Mutating a minibinder against methylated-DNA--protein-cysteine methyltransferase

The starting design is a 64-residue minibinder that lays two helices across strands and loops of its target, the DNA repair protein methylated-DNA--protein-cysteine methyltransferase.

Starting design: DVMEVLRKIAAILAEIEDDVVEKLQENRQNPELKAFLMGQLKELAKISGKPHEIMEELEEIERQ

Target sequence: MKNIIPGYFYIFDTPFGLLKIEELNNEIIKIELNKPTSNRTFKLTKLLEESFKEIDEFLKGKRKKFTFKINPIGTEFQKSVWKALLNIPYGEVKTYKDIAIAIGNPKACRAVGLANNKNPIPIVIPCHRVIGSNGKLTGYAYGLSIKSHLLNLEKGAK

Structure prediction before any mutation:
Amino acid sequence: MKNIIPGYFYIFDTPFGLLKIEELNNEIIKIELNKPTSNRTFKLTKLLEESFKEIDEFLKGKRKKFTFKINPIGTEFQKSVWKALLNIPYGEVKTYKDIAIAIGNPKACRAVGLANNKNPIPIVIPCHRVIGSNGKLTGYAYGLSIKSHLLNLEKGAK
Amino acid sequence: DVMEVLRKIAAILAEIEDDVVEKLQENRQNPELKAFLMGQLKELAKISGKPHEIMEELEEIERQ
């Protein structure tokens, strides 16, 4: 039997698959694609409904910014990386080196890459906007085709 | 006891949800079955939180 933990989640259908959104304490804490189960309470809260409306608008190229609160859970290093990602403007990209410099640890490119891949709230925290120093697309939790799609969407919306 | 029964009900609802979600993921390319399973999830979402809500209400009463 499942051990139910605090918080809520709901499942939304998207062209890329089933999108799970989780909340805790009125903040979005996790988004996962094609992993639709959770130990939290299944409920379509106002926050989950509104957050998906914004994500859907973003995926359609109709939105560039999100308004709901997020709380990405992780280590202090991971949170510093994710905070730096949030500063990457829509339609722009940065390298792993750029992010390492931005967090005050210019030698930490590999660790930045790992933290970027562990991003609990993709799309909203724009880990897709980070690329390799040679301009090559590398690593993305949901595959390079989704990363390429998001980047092309953002280029086209400029 | 009542709290243990409520925890069991919540767990059973969560298992049913997982089953429907897994079927939905397996059948996303069948429009009629997808619509039916999405409808089942919508109905489950209305009741899945009820055992937890009742447990909280009972705990509040006990504090009085």

On the binder's first helix, V21, L24 and Q25 cover a nonpolar patch formed by target I11, L18 and P36. On the second, L41, A45 and S48 gather around target F42. Salt bridges join binder R28 and K34 to target D13, binder D18 to target K2, and binder E53 to target K43.

All structures and binding outcomes here are in silico predictions, not measurements. Each variant is made from the template, meaning the best design so far, and is compared with it.

Q: Binder D18, in the first helix, forms a salt bridge with target K2 and touches target T37. What does D18E do?

A: Computed binding is essentially unchanged, and the template stays. E18 finds no lasting partner, and binder Q25 loses its hydrogen bond to the backbone of target N34. These contacts appear to contribute little.

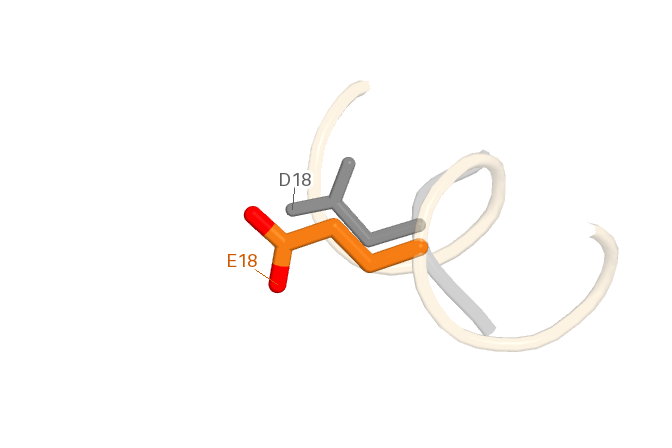
D18E, with the old binder laid onto the new pose, the old side chain gray and the new one orange; target residues, blue in close-ups, are too distant to be drawn here. Throughout, dashed lines are the polar contacts of just the one model drawn; the text follows the consensus of the predictions, so the two can differ.

Q: Binder K34 pairs with target D13, while binder I12 and L44 have no steady contact. How do I12L, K34L and L44F fare together?

A: The variant underperforms badly in silico, with no reliable placement on the target. Leucine cannot replace the lysine's salt bridge, but the other two mutations might also disturb the binder's own packing.

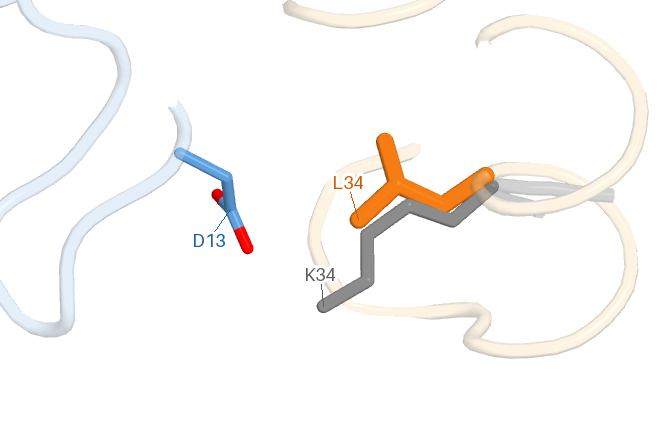
K34L beside target D13, with the variant laid onto the template's pose.

Q: Binder A45 rests on target Y10 and F42, binder E15 grazes target M1 and K2, and binder K42 grazes target Y10. What follows from E15D, K42G and A45M?

A: Computed binding goes down sharply, and the pose becomes uncertain. Methionine may be too long for the alanine's space, and glycine and aspartate both tend to weaken helices. Any of the three could be responsible.

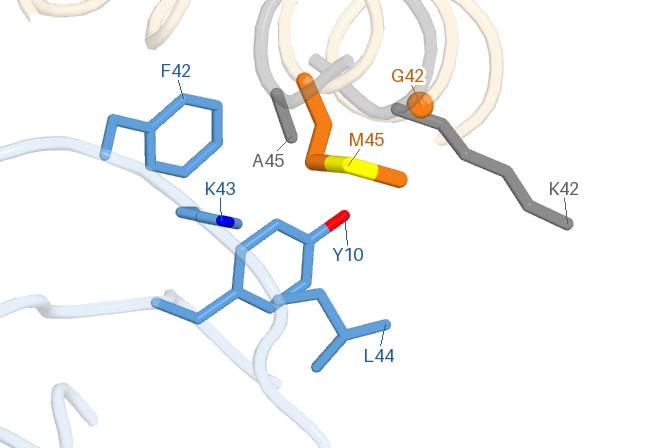
A45M and K42G with target Y10, F42, K43 and L44.

Q: Binder E17 and L41 both lie against target F42, and binder E53 pairs with target K43. What comes of E17R, L41I and E53D?

A: This variant outperforms the template in silico and replaces it. R17 touches target F9 as well as F42, and I41 reaches target Y10, I11 and F42. D53 has no steady partner, binder A14 leaves target K2, and binder Q25 loses its hydrogen bond to target N34. Broader packing on the target's nonpolar strand residues probably outweighs these losses, though no single mutation can take the credit.

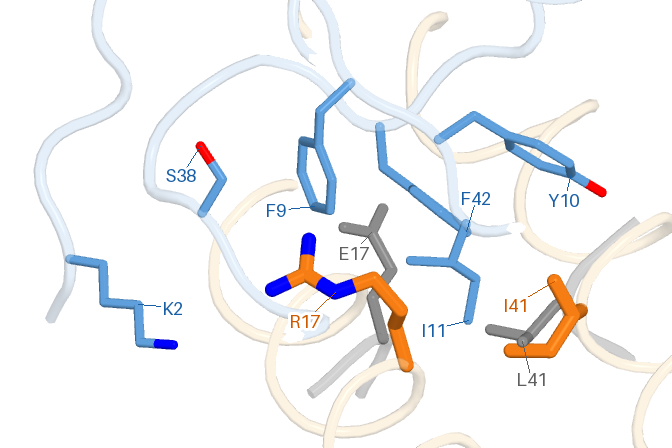
L41I and E17R with target K2, F9, Y10, I11, S38 and F42.

Q: Binder R28, in the loop between the helices, pairs with target D13, hydrogen-bonds to the backbone of target T14 and lies on target G17 and L18. Binder R17 touches target F9 and F42, and binder K42 skims target Y10. What about R17P, R28T and K42R?

A: Computed binding falls steeply, leaving no dependable pose. Proline likely disrupts the first helix, and threonine may be too short to cover the surface under R28.

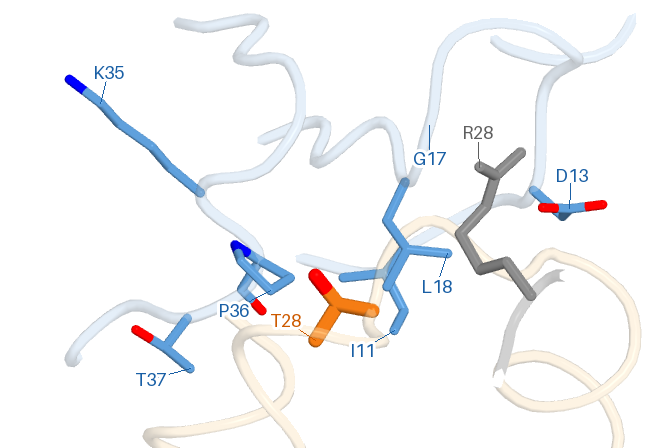
R28T, with the variant laid onto the template's pose, near target I11, D13, G17, L18, K35, P36 and T37.

Q: Binder L44, in the second helix, only brushes target F42. What is the effect of L44Y?

A: It underperforms in silico by a wide margin. The binder can no longer be placed with confidence, so there are no new contacts to read. An aromatic ring may fit poorly here, which would agree with the earlier variant containing L44F.

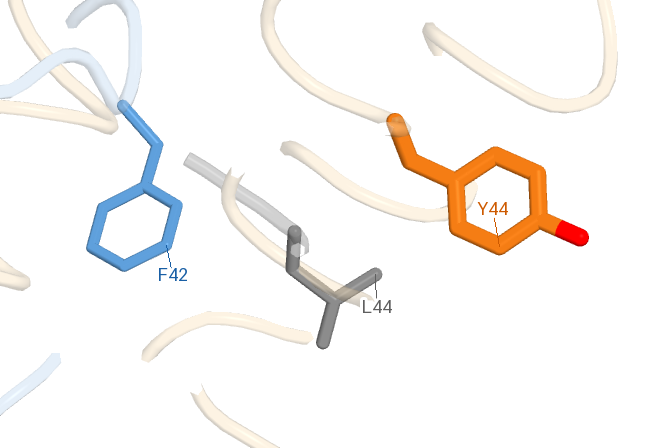
L44Y near target F42, with the variant laid onto the template's pose.

Q: Binder M38 lightly touches target D13, as binder H52 does target T41. How does the design respond to M38L and H52E?

A: Computed binding goes far down. L38 settles against target D13, while E52 holds no steady contact. Leucine is an unfavorable neighbor for a carboxylate, but these small contact changes do not explain so large a drop.

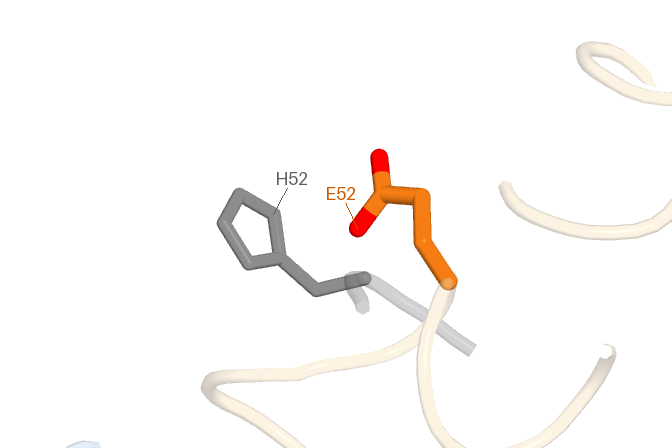
H52E, with the old binder laid onto the new pose and no target residue near enough to draw.

Q: Binder Q25 lies on target L18 and P36, and binder A45 on target Y10 and F42. What happens with Q25F and A45V?

A: In silico the pair underperforms heavily, and no trustworthy pose emerges. Both mutations add bulk where the binder already meets the target, so crowding at either site is plausible.

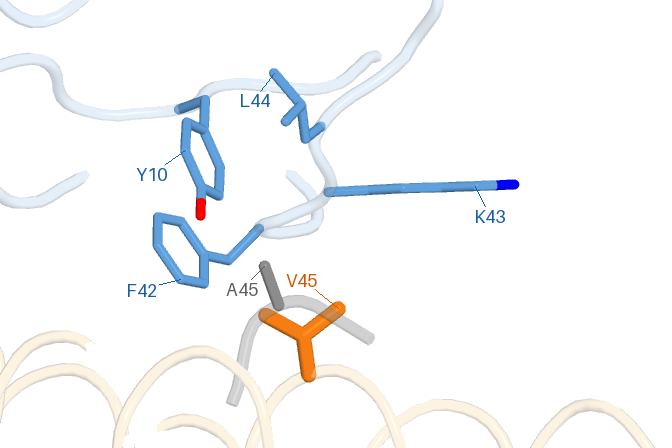
A45V with target Y10, F42, K43 and L44.

Q: Binder V21 sits on target I11 and P36, one helical turn from Q25 on target L18 and P36. What do V21I and Q25Y do?

A: They send computed binding down a long way. I21 adds target F42, and Y25 trades target P36 for N34. Binder R17 gains a hydrogen bond to the backbone of target S38 and binder D18 touches target T37, but binder R28 lets go of target D13, T14 and L18. The added bulk seems to shift the first helix, though this variant alone cannot say which mutation does it.

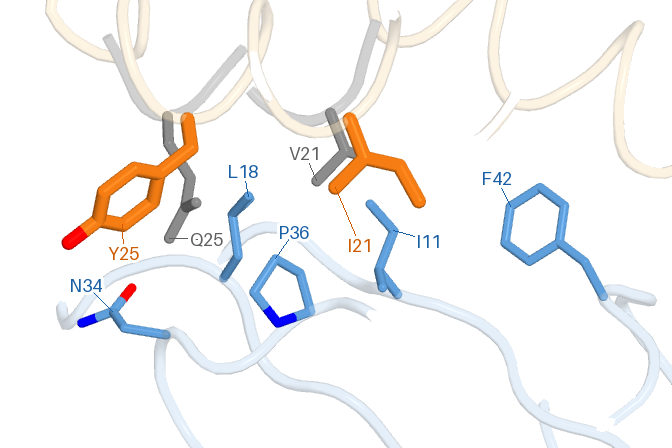
V21I and Q25Y with target I11, L18, N34, P36 and F42.

Q: Binder Q25 contacts target L18 and P36, and binder I41 contacts target Y10, I11 and F42. How do Q25L and I41M fare?

A: The variant underperforms in silico. L25 keeps only target L18, and M41 loses target Y10. Binder V21 also comes off target I11, and binder R28 off target L18. Both new side chains are nonpolar, so the thinner packing suggests that shape matters here as well as hydrophobicity.

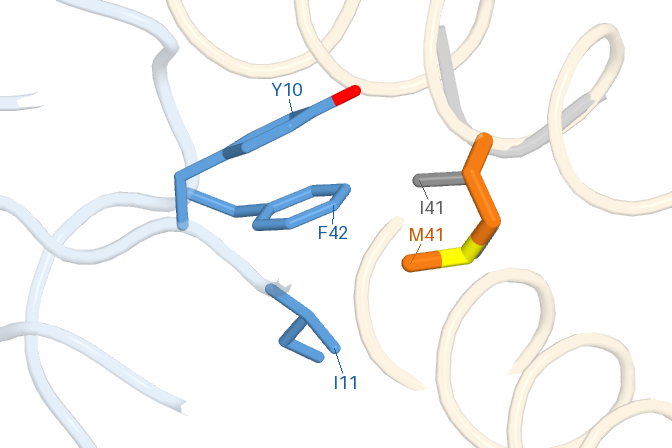
I41M with target Y10, I11 and F42.

Q: Binder D1 has no steady contact, and binder V21 sits on target I11 and P36. What follows from D1M and V21I?

A: Computed binding goes up, and both mutations enter the template. The binder's M1 has no lasting contact either, and I21 keeps the valine's partners. Its extra carbon may fill the nonpolar patch more snugly, although an effect of D1M cannot be excluded.

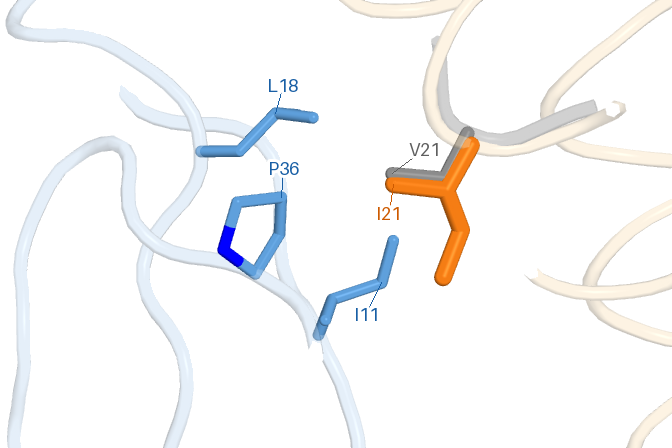
V21I with target I11, L18 and P36.

Q: Binder L24 leans on target L18, and binder M38 just reaches target D13. What comes of L24P and M38Q?

A: The result is a large drop in computed binding, with the pose unresolved. Proline is the likelier cause, since it removes a leucine-to-leucine contact and lacks the backbone NH that a helix uses for hydrogen bonding. M38Q may contribute too.

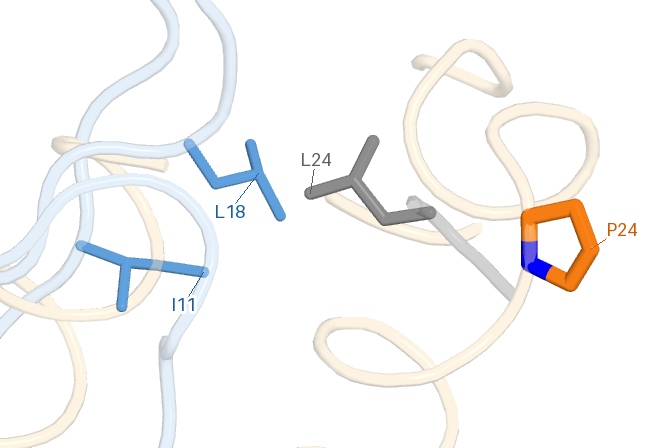
L24P near target I11 and L18, with the variant laid onto the template's pose.

Q: Binder Q25 still lies on target L18 and P36. What does Q25Y do alone?

A: It strongly underperforms in silico. Y25 again exchanges target P36 for N34, and binder R28 loses target D13, T14 and G17. Binder I21 gains target T37 and F42, and binder R17 hydrogen-bonds to the backbone of target R40. The ring probably pushes the helix into a less favorable seat, which points to tyrosine as the problem in its earlier pairing with V21I.

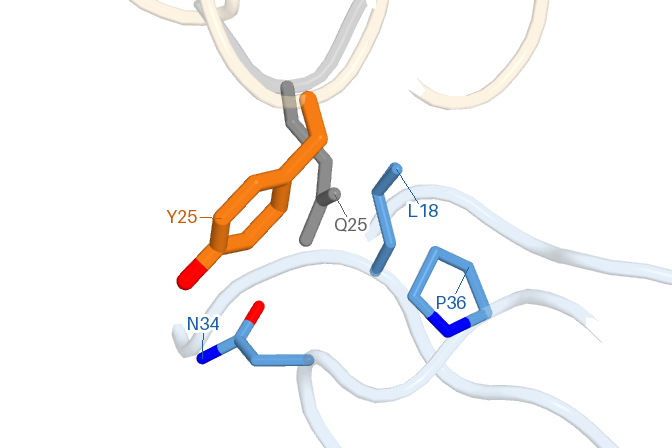
Q25Y with target L18, N34 and P36.

Q: Binder P51, in the second helix, makes no lasting contact with the target. What is the effect of P51L?

A: The variant outperforms in silico and becomes the template. L51 has no steady partner itself, but its neighbors gain contacts. Binder S48 hydrogen-bonds to the backbone of target F42, while binder H52 meets target Y8 and hydrogen-bonds to target T41. Removing proline likely lets this stretch form a more regular helix that presents those side chains to the target.

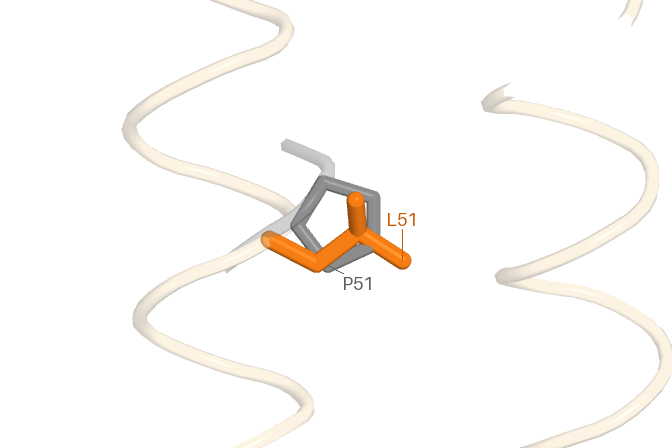
P51L, with no target residue near enough to draw.

Q: Binder R17 lies on target F9 and F42, close to the like charge of target K2. How does R17F fare?

A: Computed binding goes down markedly. F17 touches the same aromatic residues and removes the like-charge pairing, while binder R28 loses its polar links to target D13 and T14. The local contacts do not explain the drop. The distant change may signal that a rigid ring seats the helix differently from a flexible arginine.

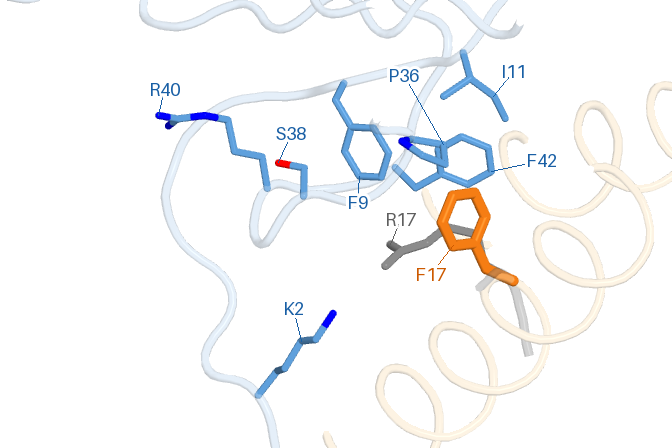
R17F with target K2, F9, I11, P36, S38, R40 and F42.

Q: Binder R28 has its salt bridge to target D13, its hydrogen bond to target T14 and its packing against target G17 and L18. What happens with R28M?

A: Computed binding holds about level, and the template keeps arginine. M28 gives up both polar links but still covers target G17 and L18. A long side chain's packing may therefore be enough here, and the loss of those links in earlier variants was probably more symptom than cause.

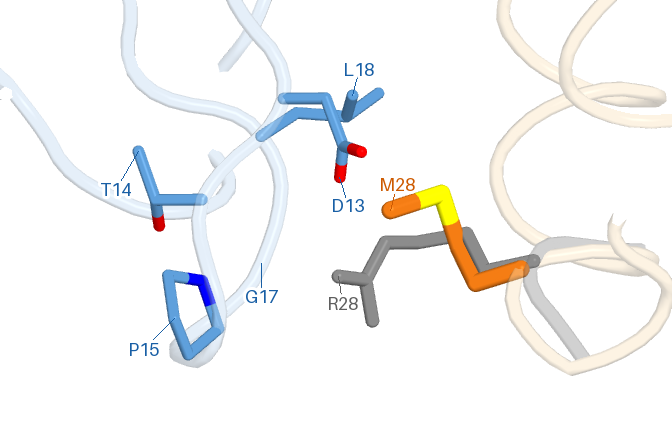
R28M with target D13, T14, P15, G17 and L18.

Q: Binder I21 covers target I11 and P36, and binder Q25 covers target L18 and P36. What about I21A and Q25S?

A: Together they underperform in silico. A21 retains only target P36, S25 hardly reaches target L18, and binder I41 loses target F42. Binder K8 now touches target M1, and binder R17 and D18 hydrogen-bond to target T37. These gains apparently cannot make up for leaving the nonpolar patch underfilled.

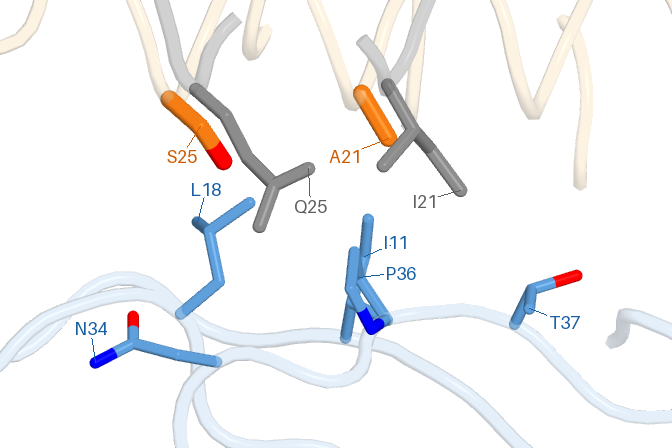
I21A and Q25S with target I11, L18, N34, P36 and T37.

Q: Binder A45 rests against target Y10 and F42. What does A45W do?

A: Computed binding plunges, and the binder has no credible pose. Tryptophan probably cannot fit where the helix runs so close to the target's rings. The variants carrying methionine or valine here fit the same reading, though each had other mutations.

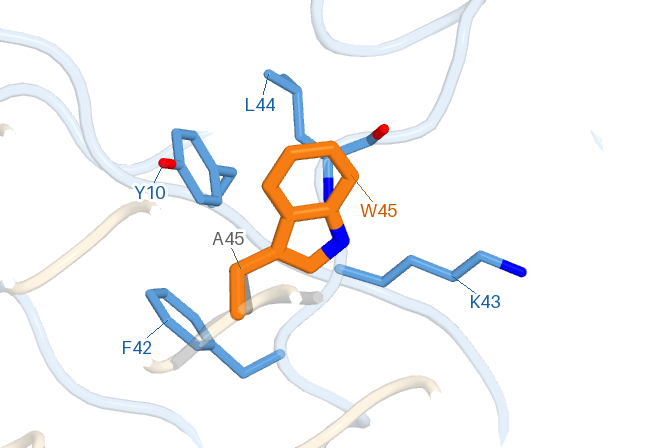
A45W with target Y10, F42, K43 and L44.

The best design overall is the template that P51L produced. It carries D1M, E17R, V21I, L41I, P51L and E53D, and far outperforms the starting design in silico. Its interface is predicted with confidence, and in it binder D53 forms a salt bridge with target K43.

Final design: MVMEVLRKIAAILAEIRDDVIEKLQENRQNPELKAFLMGQIKELAKISGKLHDIMEELEEIERQ

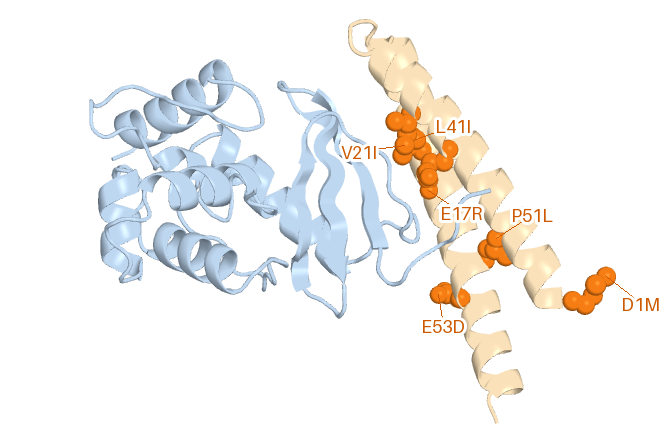
The whole final complex, with the target pale blue, the binder pale orange and the side chains that differ from the start as orange spheres.

The predictions favor a binder that fits closely over two neighboring target surfaces. For the patch of target I11, L18 and P36, they favor medium-sized side chains on the first helix: isoleucine at 21, leucine at 24 and glutamine at 25. Binder position 28 extends this cover to target G17, with arginine or methionine serving about equally. For the aromatic group of target F9, Y10 and F42, they favor arginine at binder position 17, isoleucine at 41 and a small alanine at 45.

Around that center, they favor leucine over proline at binder position 51, with S48 and H52 hydrogen-bonding to the target's loop. Binder K34 stays paired with target D13, though its own worth is not isolated, while the salt bridges from binder positions 18 and 28 appear dispensable. The predictions disfavor aromatic rings at binder positions 17, 25, 44 and 45. On the weaker evidence of combined mutations, they also disfavor shrinking positions 21 and 25 and placing proline or glycine within the helices.